Shaping an antibody against dynein light chain

The site on dynein light chain poses a problem of mixed chemistry. A helix presents acidic side chains alongside a histidine and small alanines, and beside it lie a charged loop and a strand with nonpolar side chains. A binder has to offer partners to the polar groups it takes out of water while fitting closely against the hydrocarbon between them.

The target sequence is: MSERKAVIKNSDMNTDMQEDAVHTAAAATEKYQVEKDIAAFVKKDFDRKYGSTWHCIVGKHFGSYVTHETQNFIYFYLDGRAFLLFKSG

The starting antibody Fv is: VH: EVKLEESGGGLVQPGGSMKLSCAASGFTFSYRIMNWVRQSPEKGLEWVAEIRSKLYNYAIYYAESVKERFTILRDDSKSSVYLQMNSLRAEDTGIYYCSRMLVLYKENLIIYFNVWGAGTTVTVSS VL: DIQMTQSPTSLSASVGETVTITCRTSENINNYLTWYQQKQGKSPQVLVYNANNLADGVPSRFSGSGSGTQYSLKINSLQPEDFGTYYCQHLYSNPYTFGGGTKLEIK

Folding the sequences together gives this model.
């Protein structure tokens, strides 16, 4: 596969934030293999760029129901993994 | 503030060379796909070259009119994209913009040039 | 290359009027059409992407429509700041060609 594809399923972020999220996830998966470490990388990057407090869940299959700050939510797939990233704090 | 600032334009003889620079600020440059677009009274707006980010394997594309004469380059450590222009012709005269392209996959592909610099003028005069 | 034909080439209208600009393409571009506004001496700015979606921060008086080979940009209740040139562009395939532009002058 010459090009990776991140597919956004639901988001209320502006387009720059959505692009940041998918690229941060890609960078995390290049550096880490364990989903907890991938999630930590993504969460920490968003805390730094957009202020605390962000939460990130990474896995192949999960249900979720969360409360989040407006315009600070994204749910997407990259490399067969789901990424849930949102700000609540 | 999101900003793209081109530089390096000017007057050049046909057959000459010139390197344009575009400095980016206010966003994570290494994540973005960058393009050059030029504008002239004769041809209007014309896409020139594209260089993609790591997510897209740094793929590079050129318009046929500039292929093998122009080289697009990026330096993520300097948040910059460049256009090396060789064997310049009169028809290369115009205002050169760097532009950031958005590519997102949702229900459909979303693709457009969402940020533009102010442009730098290149004049190729014999 | 996909050819993009805009009409009209120029247009004069009064503040408060509604105007429509059209873009026809030489082949189906599957709604990968973008509208830009360029004010004199400035670079283009995105208005509408994927034929009918407003870009972030664009006033709701702008709207895009169309499909296949025919697309339109509509400006409701024209404002003085809407003066400028409007361009369509396809992003369906390389090269990403542009229309010739429509110059909008406010009476």
């Amino acid at each position: 596969m010459s090009e990776r594809k991140a597919v956004i399923k639901n988001s209320d972020m502006n387009t720059d934030m959505q692009e940041d999220a998918v690229h941060t996830a890609a960078a995390a998966t290049e550096k880490y293999q364990v989903e907890k470490d991938i999630a930590a990388f993504v969460k920490k990057d968003f805390d730094r760029k957009y202020g605390s407090t962000w939460h990130c869940i990474v896995g192949k299959h999960f249900g979720s129901y969360v409360t989040h700050e407006t315009q600070n939510f994204i749910y997407f797939y990259l490399d067969g993994r789901a990424f849930l990233l949102f700000k609540s704090g | 503030e999101v900003k793209l600032e081109e530089s390096g334009g000017g007057l050049v003889q046909p057959g000459g060379s010139m390197k344009l620079s575009c400095a980016a600020s206010g966003f994570t440059f290494s994540y973005r796909i960058m393009n050059w677009v030029r504008q002239s009274p004769e041809k209007g707006l014309e896409w020139v070259a594209e260089i993609r980010s790591k997510l897209y394997n740094y793929a590079i594309y050129y318009a046929e009119s500039v292929k093998e004469r122009f080289t697009i380059l990026r330096d993520d450590s300097k948040s910059s994209v460049y256009l090396q222009m060789n064997s310049l012709r009169a028809e290369d005269t115009g205002i050169y913009y760097c532009s950031r392209m958005l590519v997102l996959y949702k229900e459909n592909l979303i693709i457009y040039f969402n940020v533009w610099g102010a442009g730098t003028t290149v004049t190729v005069s014999s | 290359d996909i050819q993009m034909t805009q009409s009209p080439t120029s247009l004069s209208a009064s503040v408060g009027e509604t105007v429509t600009i059209t873009c026809r393409t030489s082949e189906n571009i599957n709604n990968y059409l973008t509208w830009y506004q360029q004010k004199q001496g400035k670079s283009p700015q995105v208005l509408v992407y994927n034929a009918n979606n407003l870009a972030d921060g664009v006033p709701s008086r702008f709207s895009g429509s169309g499909s296949g080979t025919q697309y339109s940009l509509k400006i409701n209740s024209l404002q003085p700041e809407d003066f400028g040139t409007y361009y369509c562009q396809h992003l369906y395939s390389n090269p990403y060609t542009f229309g010739g532009g429509t110059k909008l002058e406010i009476k």

All the complexes here are computer models, so structures and binding outcomes alike are predicted rather than measured. Antibody residues take the prefix H: for the heavy chain or L: for the light chain, target residues have no prefix, and numbering runs sequentially along each chain. The starting interface is made by the heavy chain's binding loops, CDR-H1, CDR-H2 and CDR-H3. Each candidate is compared with the parent sequence, meaning the best design so far.

1. What is the verdict on H:T28V? Neutral, with predicted binding about unchanged. In CDR-H1, the threonine hydrogen-bonds to K49. Valine has a similar shape but no hydroxyl, and only grazes D20 and K49. That hydrogen bond therefore seems to contribute little, and the parent sequence stays as it is.

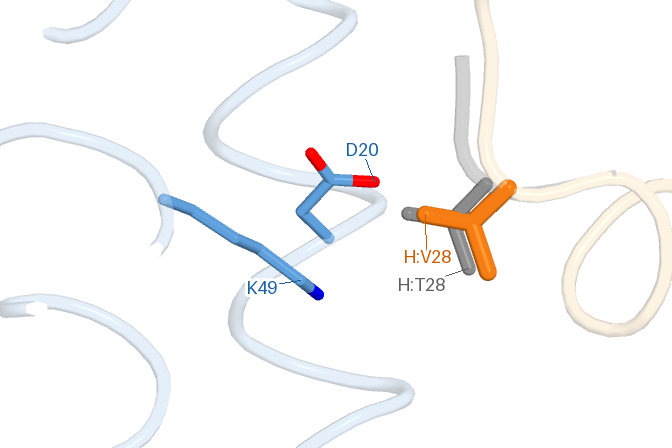
H:T28V is shown with D20 and K49, with the old side chain gray, the new one orange and target residues blue. Each close-up shows one of several predicted models, with close polar atoms joined by dashes; a bond that most other predictions lack is treated as absent in the text.

2. Does H:Y31T gain or lose affinity? It is predicted to lose affinity. This CDR-H1 tyrosine lies against H23 and T24 on the helix and makes a backbone hydrogen bond to H23. The threonine candidate cannot be placed reliably on the target, so its contacts are unknown, but a short side chain probably cannot cover what the ring covers.

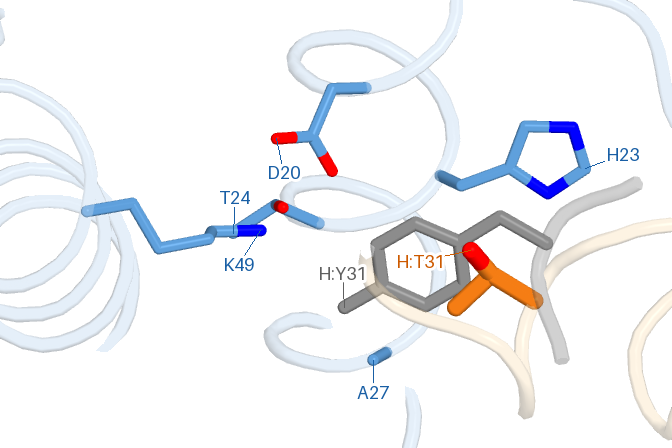
H:Y31T is shown with D20, H23, T24, A27 and K49.

3. Is it true that H:L55N would impair recognition of the target? True, according to the prediction. The leucine, in CDR-H2, nestles against R4 and H23, where loop and helix meet. Asparagine yields no dependable model of the complex. Although both neighbours are polar, an arginine's stem and a histidine's flat face can suit hydrocarbon, and an amide may be a poor substitute.

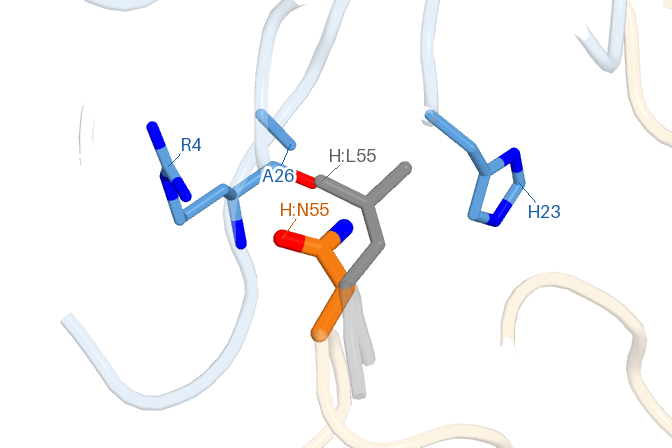
H:L55N, laid onto the earlier design's pose, is shown with R4, H23 and A26.

4. Does H:R52L give the target a stronger partner? No, a weaker one is predicted. The CDR-H2 arginine forms a salt bridge with E3, which uncharged leucine cannot do. Losing that pairing is a plausible cause, though the candidate's position is too uncertain to confirm it.

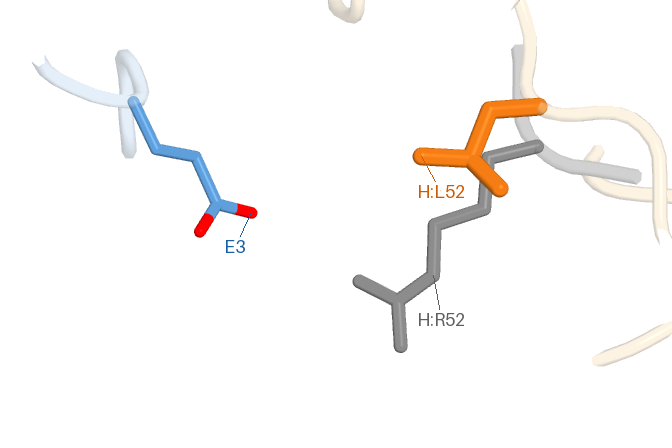
H:R52L is shown with E3.

5. Is binding diminished with H:Y105M? Yes, the model has it diminished. In CDR-H3, the tyrosine rests on K5 and V7 while its backbone hydrogen-bonds to the backbone of I8. No clear binding arrangement emerges for methionine. It has the same backbone groups, so the likely loss is the rigid ring that helps seat them against the strand.

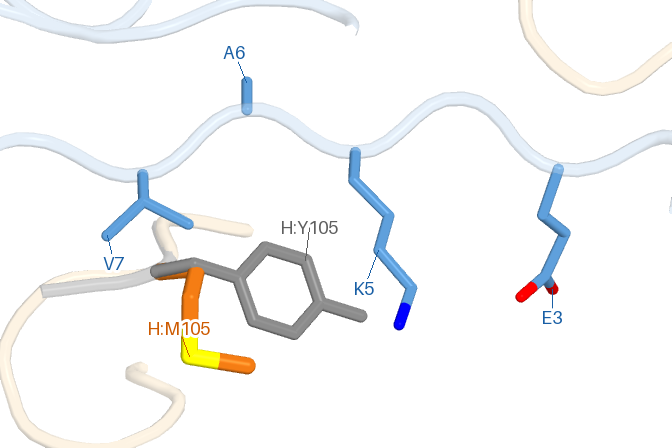
H:Y105M is shown with E3, K5, A6 and V7.

6. How does H:L55E fare? Unfavourably, with weaker predicted binding. Glutamate might look like a partner for R4, yet the candidate settles into no trustworthy pose. Together with the asparagine result, this suggests that leucine's nonpolar fit against R4 and H23 is worth more than a possible polar pairing.

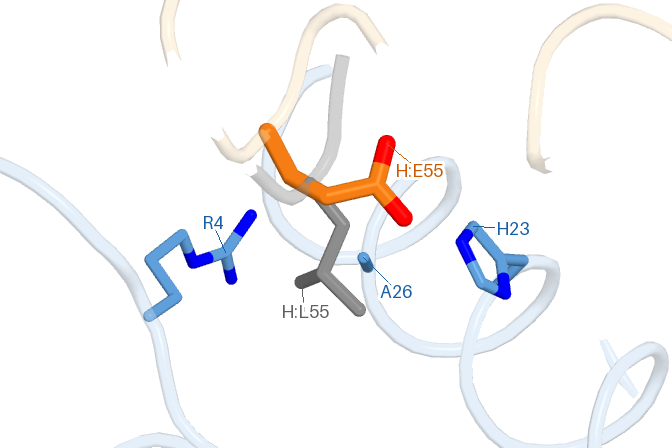
H:L55E, laid onto the earlier design's pose, is shown with R4, H23 and A26.

7. Does affinity rise or fall with H:L102Y? The computed affinity falls. This CDR-H3 leucine leans on T15 in the helix. With tyrosine the model leaves the contacts unresolved, but a long, rigid ring may simply need more room than the position offers.

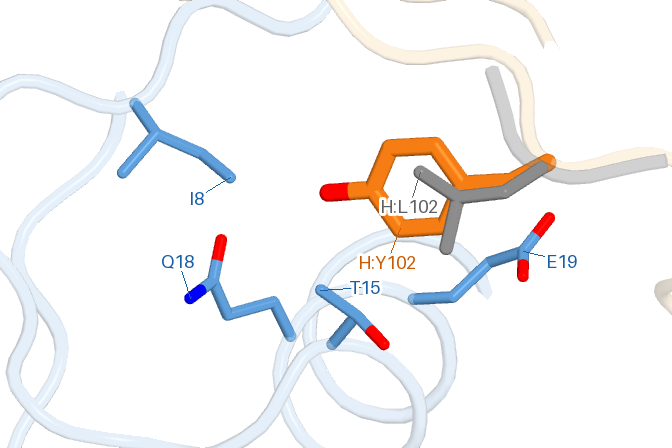
H:L102Y is shown with I8, T15, Q18 and E19.

8. Would H:R32Y harm recognition? Yes, and the predicted harm is large. The CDR-H1 arginine forms salt bridges with E19 and D20, lies along E19 and hydrogen-bonds to the backbone of D16. The tyrosine candidate has no convincing placement. A neutral ring presumably leaves this acidic cluster short of the positive charge it needs.

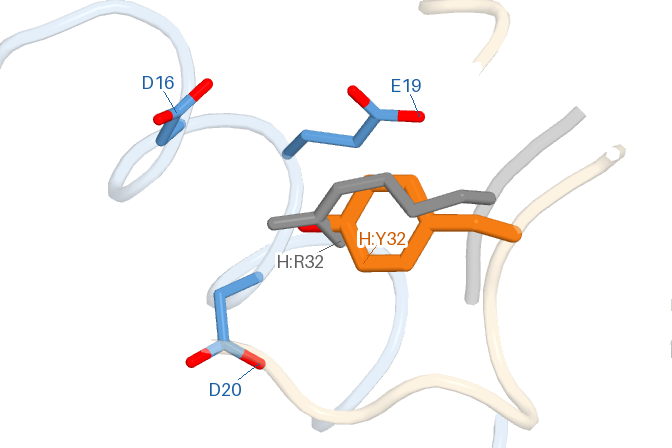
H:R32Y is shown with D16, E19 and D20.

9. Does H:L102N make a stronger partner than the parent sequence? No, the prediction is for a weaker one. Asparagine is close to leucine in size, but replaces the hydrocarbon touching T15 with an amide. Its pose is uncertain, though the result suggests that polarity is unwelcome here even without extra bulk.

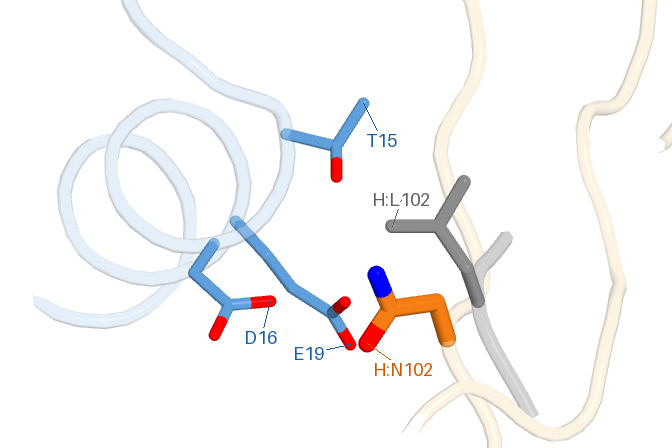
H:L102N is shown with T15, D16 and E19.

10. Is binding reduced by H:Y56G? Yes, it is expected to be reduced. The CDR-H2 tyrosine presses against E3, and the glycine candidate gives no reliable picture of the complex. Glycine removes the ring and frees the backbone, so lost contact and a looser loop could both contribute.

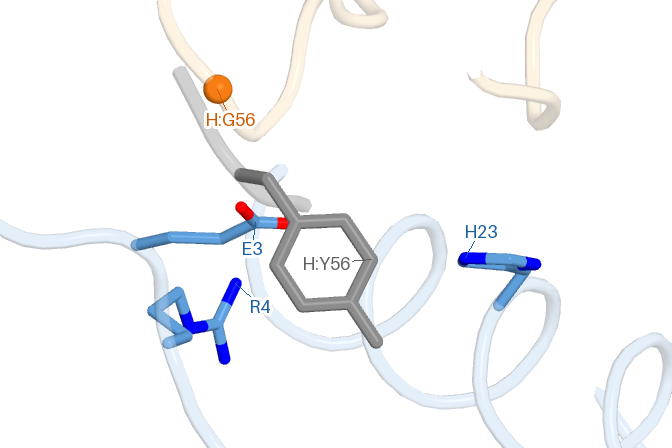
H:Y56G is shown with E3, R4 and H23.

11. What is the verdict on H:Y112L? Neutral, as modelled binding is much the same. This CDR-H3 tyrosine only brushes T15, and leucine makes no lasting contact with the target. There appears to be little to lose here in the current design, and the parent sequence is retained.

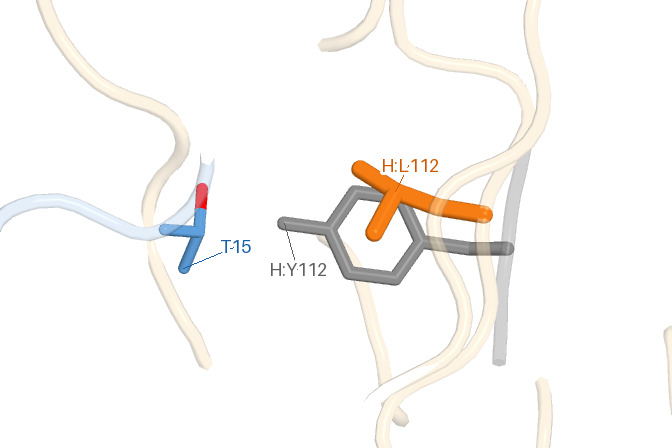
H:Y112L is shown with T15.

12. Is affinity gained or lost with H:Y31L? It is lost, in the prediction. Leucine offers more hydrocarbon than threonine did, but again no secure pose results. The surface formed by H23 and T24 seems to favour something specific to tyrosine, perhaps its flat ring or its hydroxyl.

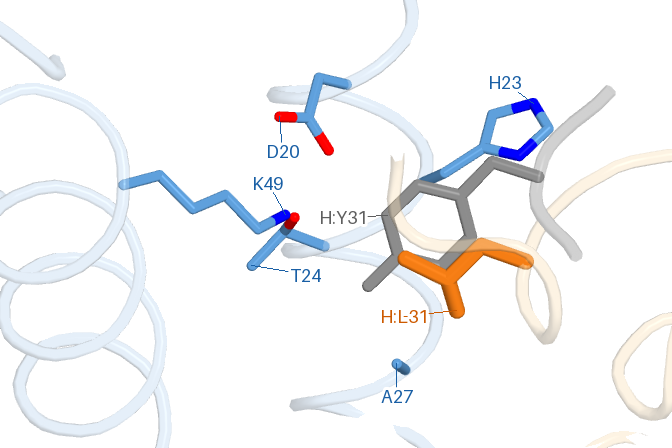
H:Y31L is shown with D20, H23, T24, A27 and K49.

13. Is it true that H:L102V would impair recognition? Not true; recognition is predicted to improve. Where leucine meets T15, valine sits against E19, and H:Y112 gains a hydrogen bond to T15. Given the tyrosine and asparagine results, the position appears to want a compact, nonpolar side chain, which may let the loop settle better on the helix. This candidate becomes the parent sequence.

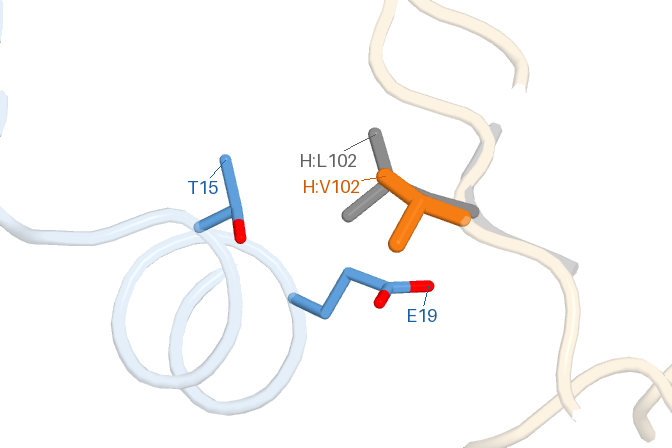
H:L102V is shown with T15 and E19.

14. Does the target get a stronger partner in H:Y56L? No, a far weaker one is computed. Leucine touches E3 as tyrosine does, and H:V103 gains a backbone hydrogen bond to E19. However, the salt bridges from H:R32 to D20 and from H:K54 to E30 disappear, as does the hydrogen bond from H:S53 to H23. With glycine also unfavourable, the tyrosine may matter mostly for positioning its neighbours.

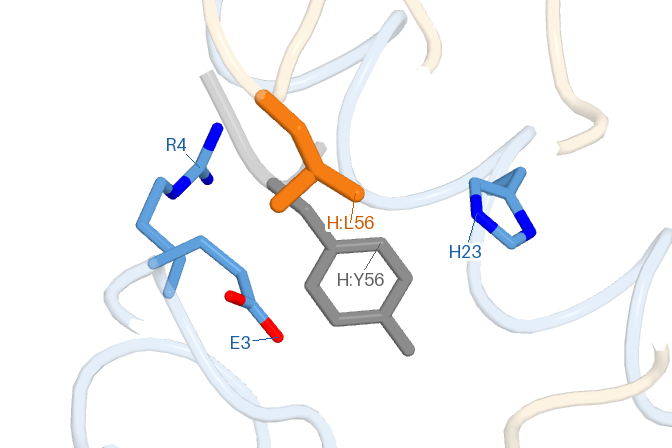
H:Y56L is shown with E3, R4 and H23.

15. Is binding diminished with H:K106I? Yes, predicted binding is diminished. The CDR-H3 lysine both lies against I8 and hydrogen-bonds to Q18, whereas isoleucine keeps only the I8 contact. H:Y31 picks up contact with D20, but H:V102 leaves E19 and H:Y112 loses its bond to T15. Lysine's hydrocarbon stem and polar tip seem to suit a spot that has both kinds of neighbour.

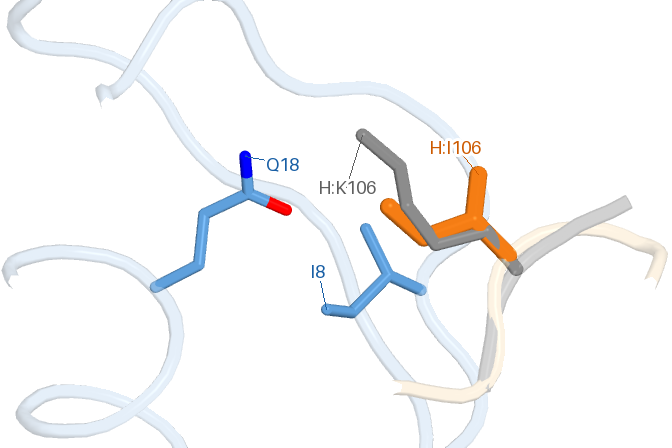
H:K106I is shown with I8 and Q18.

16. How does H:N114V fare? Neutrally, with little change in expected binding. The CDR-H3 asparagine skims D16, and valine has no persistent target contact. So marginal a contact is apparently dispensable, and the mutation is not carried forward.

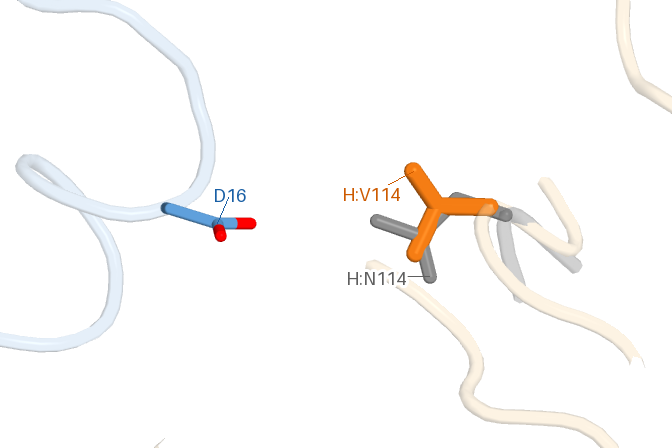
H:N114V is shown with D16.

17. Does H:K54Q gain or lose affinity? It gains predicted affinity. The CDR-H2 lysine lies against E30 and forms a salt bridge with it. Glutamine keeps the contact, hydrogen-bonds to E30 instead and also meets A26. H:L55 now reaches A26 too, although H:Y112 loses its bond to T15. A closer fit to the helix may outweigh the charge pair, since exposed salt bridges often add little. This candidate becomes the parent sequence.

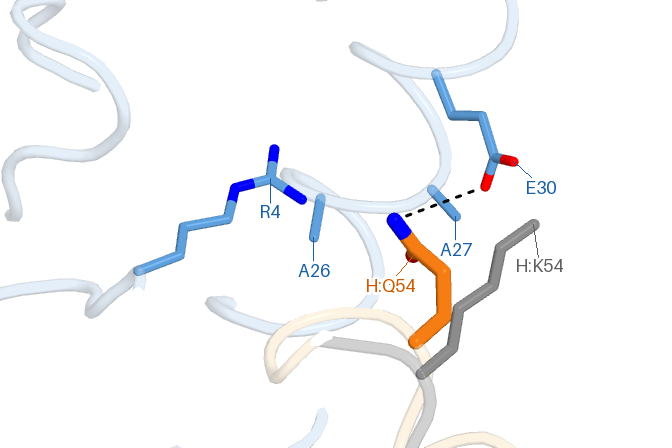
H:K54Q is shown with R4, A26, A27 and E30.

18. Would H:L55Y impair recognition? Yes, severely, according to the model. Tyrosine keeps leucine's contacts with R4, H23 and A26 and adds hydrogen bonds to the backbone of R4 and A6, while H:N114 gains one to D16. But H:Y31 and H:S53 lose their hydrogen bonds to H23, and H:Q54 loses its bond to E30. The larger ring probably displaces these neighbours, so its local gains cost the wider interface.

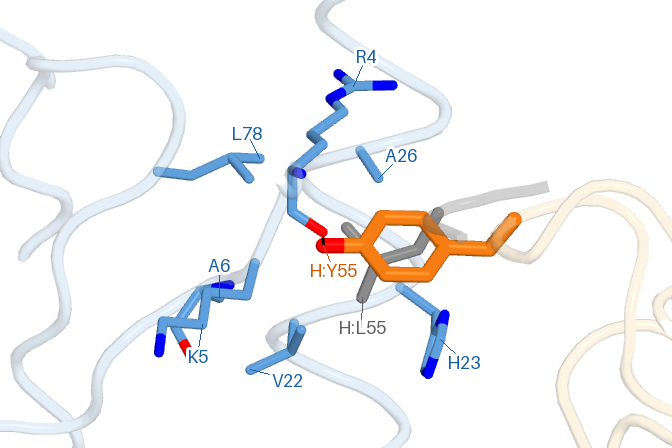
H:L55Y is shown with R4, K5, A6, V22, H23, A26 and L78.

The best design overall is H:K54Q/H:L102V. It is predicted to bind far better than the starting antibody, with moderate confidence in the modelled interface.

Its sequence is: VH: EVKLEESGGGLVQPGGSMKLSCAASGFTFSYRIMNWVRQSPEKGLEWVAEIRSQLYNYAIYYAESVKERFTILRDDSKSSVYLQMNSLRAEDTGIYYCSRMVVLYKENLIIYFNVWGAGTTVTVSS VL: DIQMTQSPTSLSASVGETVTITCRTSENINNYLTWYQQKQGKSPQVLVYNANNLADGVPSRFSGSGSGTQYSLKINSLQPEDFGTYYCQHLYSNPYTFGGGTKLEIK

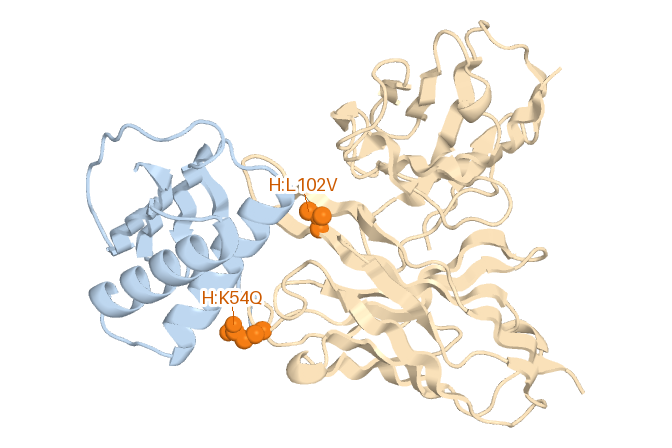
The final complex is shown with the target pale blue, the binder pale orange and the side chains that differ from the start as orange spheres.

The predictions favour a binder that meets the helix's acidic cluster with positive charge: H:R32 at E19 and D20, and H:R100, which is untested by mutation, at D16. Around H23 they favour tyrosine at H:31, a hydrogen bond from H:S53 and a medium-sized nonpolar leucine at H:55. Neutral glutamine at H:54 suits A26 and E30, and compact valine at H:102 suits T15 and E19. At the strand, H:L104 supplies hydrocarbon against I8, H:Y105 pairs its backbone with I8, and H:K106 spans I8 and Q18. H:R52 and H:Y56 also look worth keeping, although neither is among the final design's main contacts. The substitutions tried at H:28, H:112 and H:114 make little difference.

The models argue against removing the charge at H:32, trading away the tyrosines at H:31, H:56 or H:105, putting polar or bulky side chains at H:55 or H:102, and dropping the polar tip at H:106. Above all, they disfavour gaining new contacts at the cost of the hydrogen bonds around H23.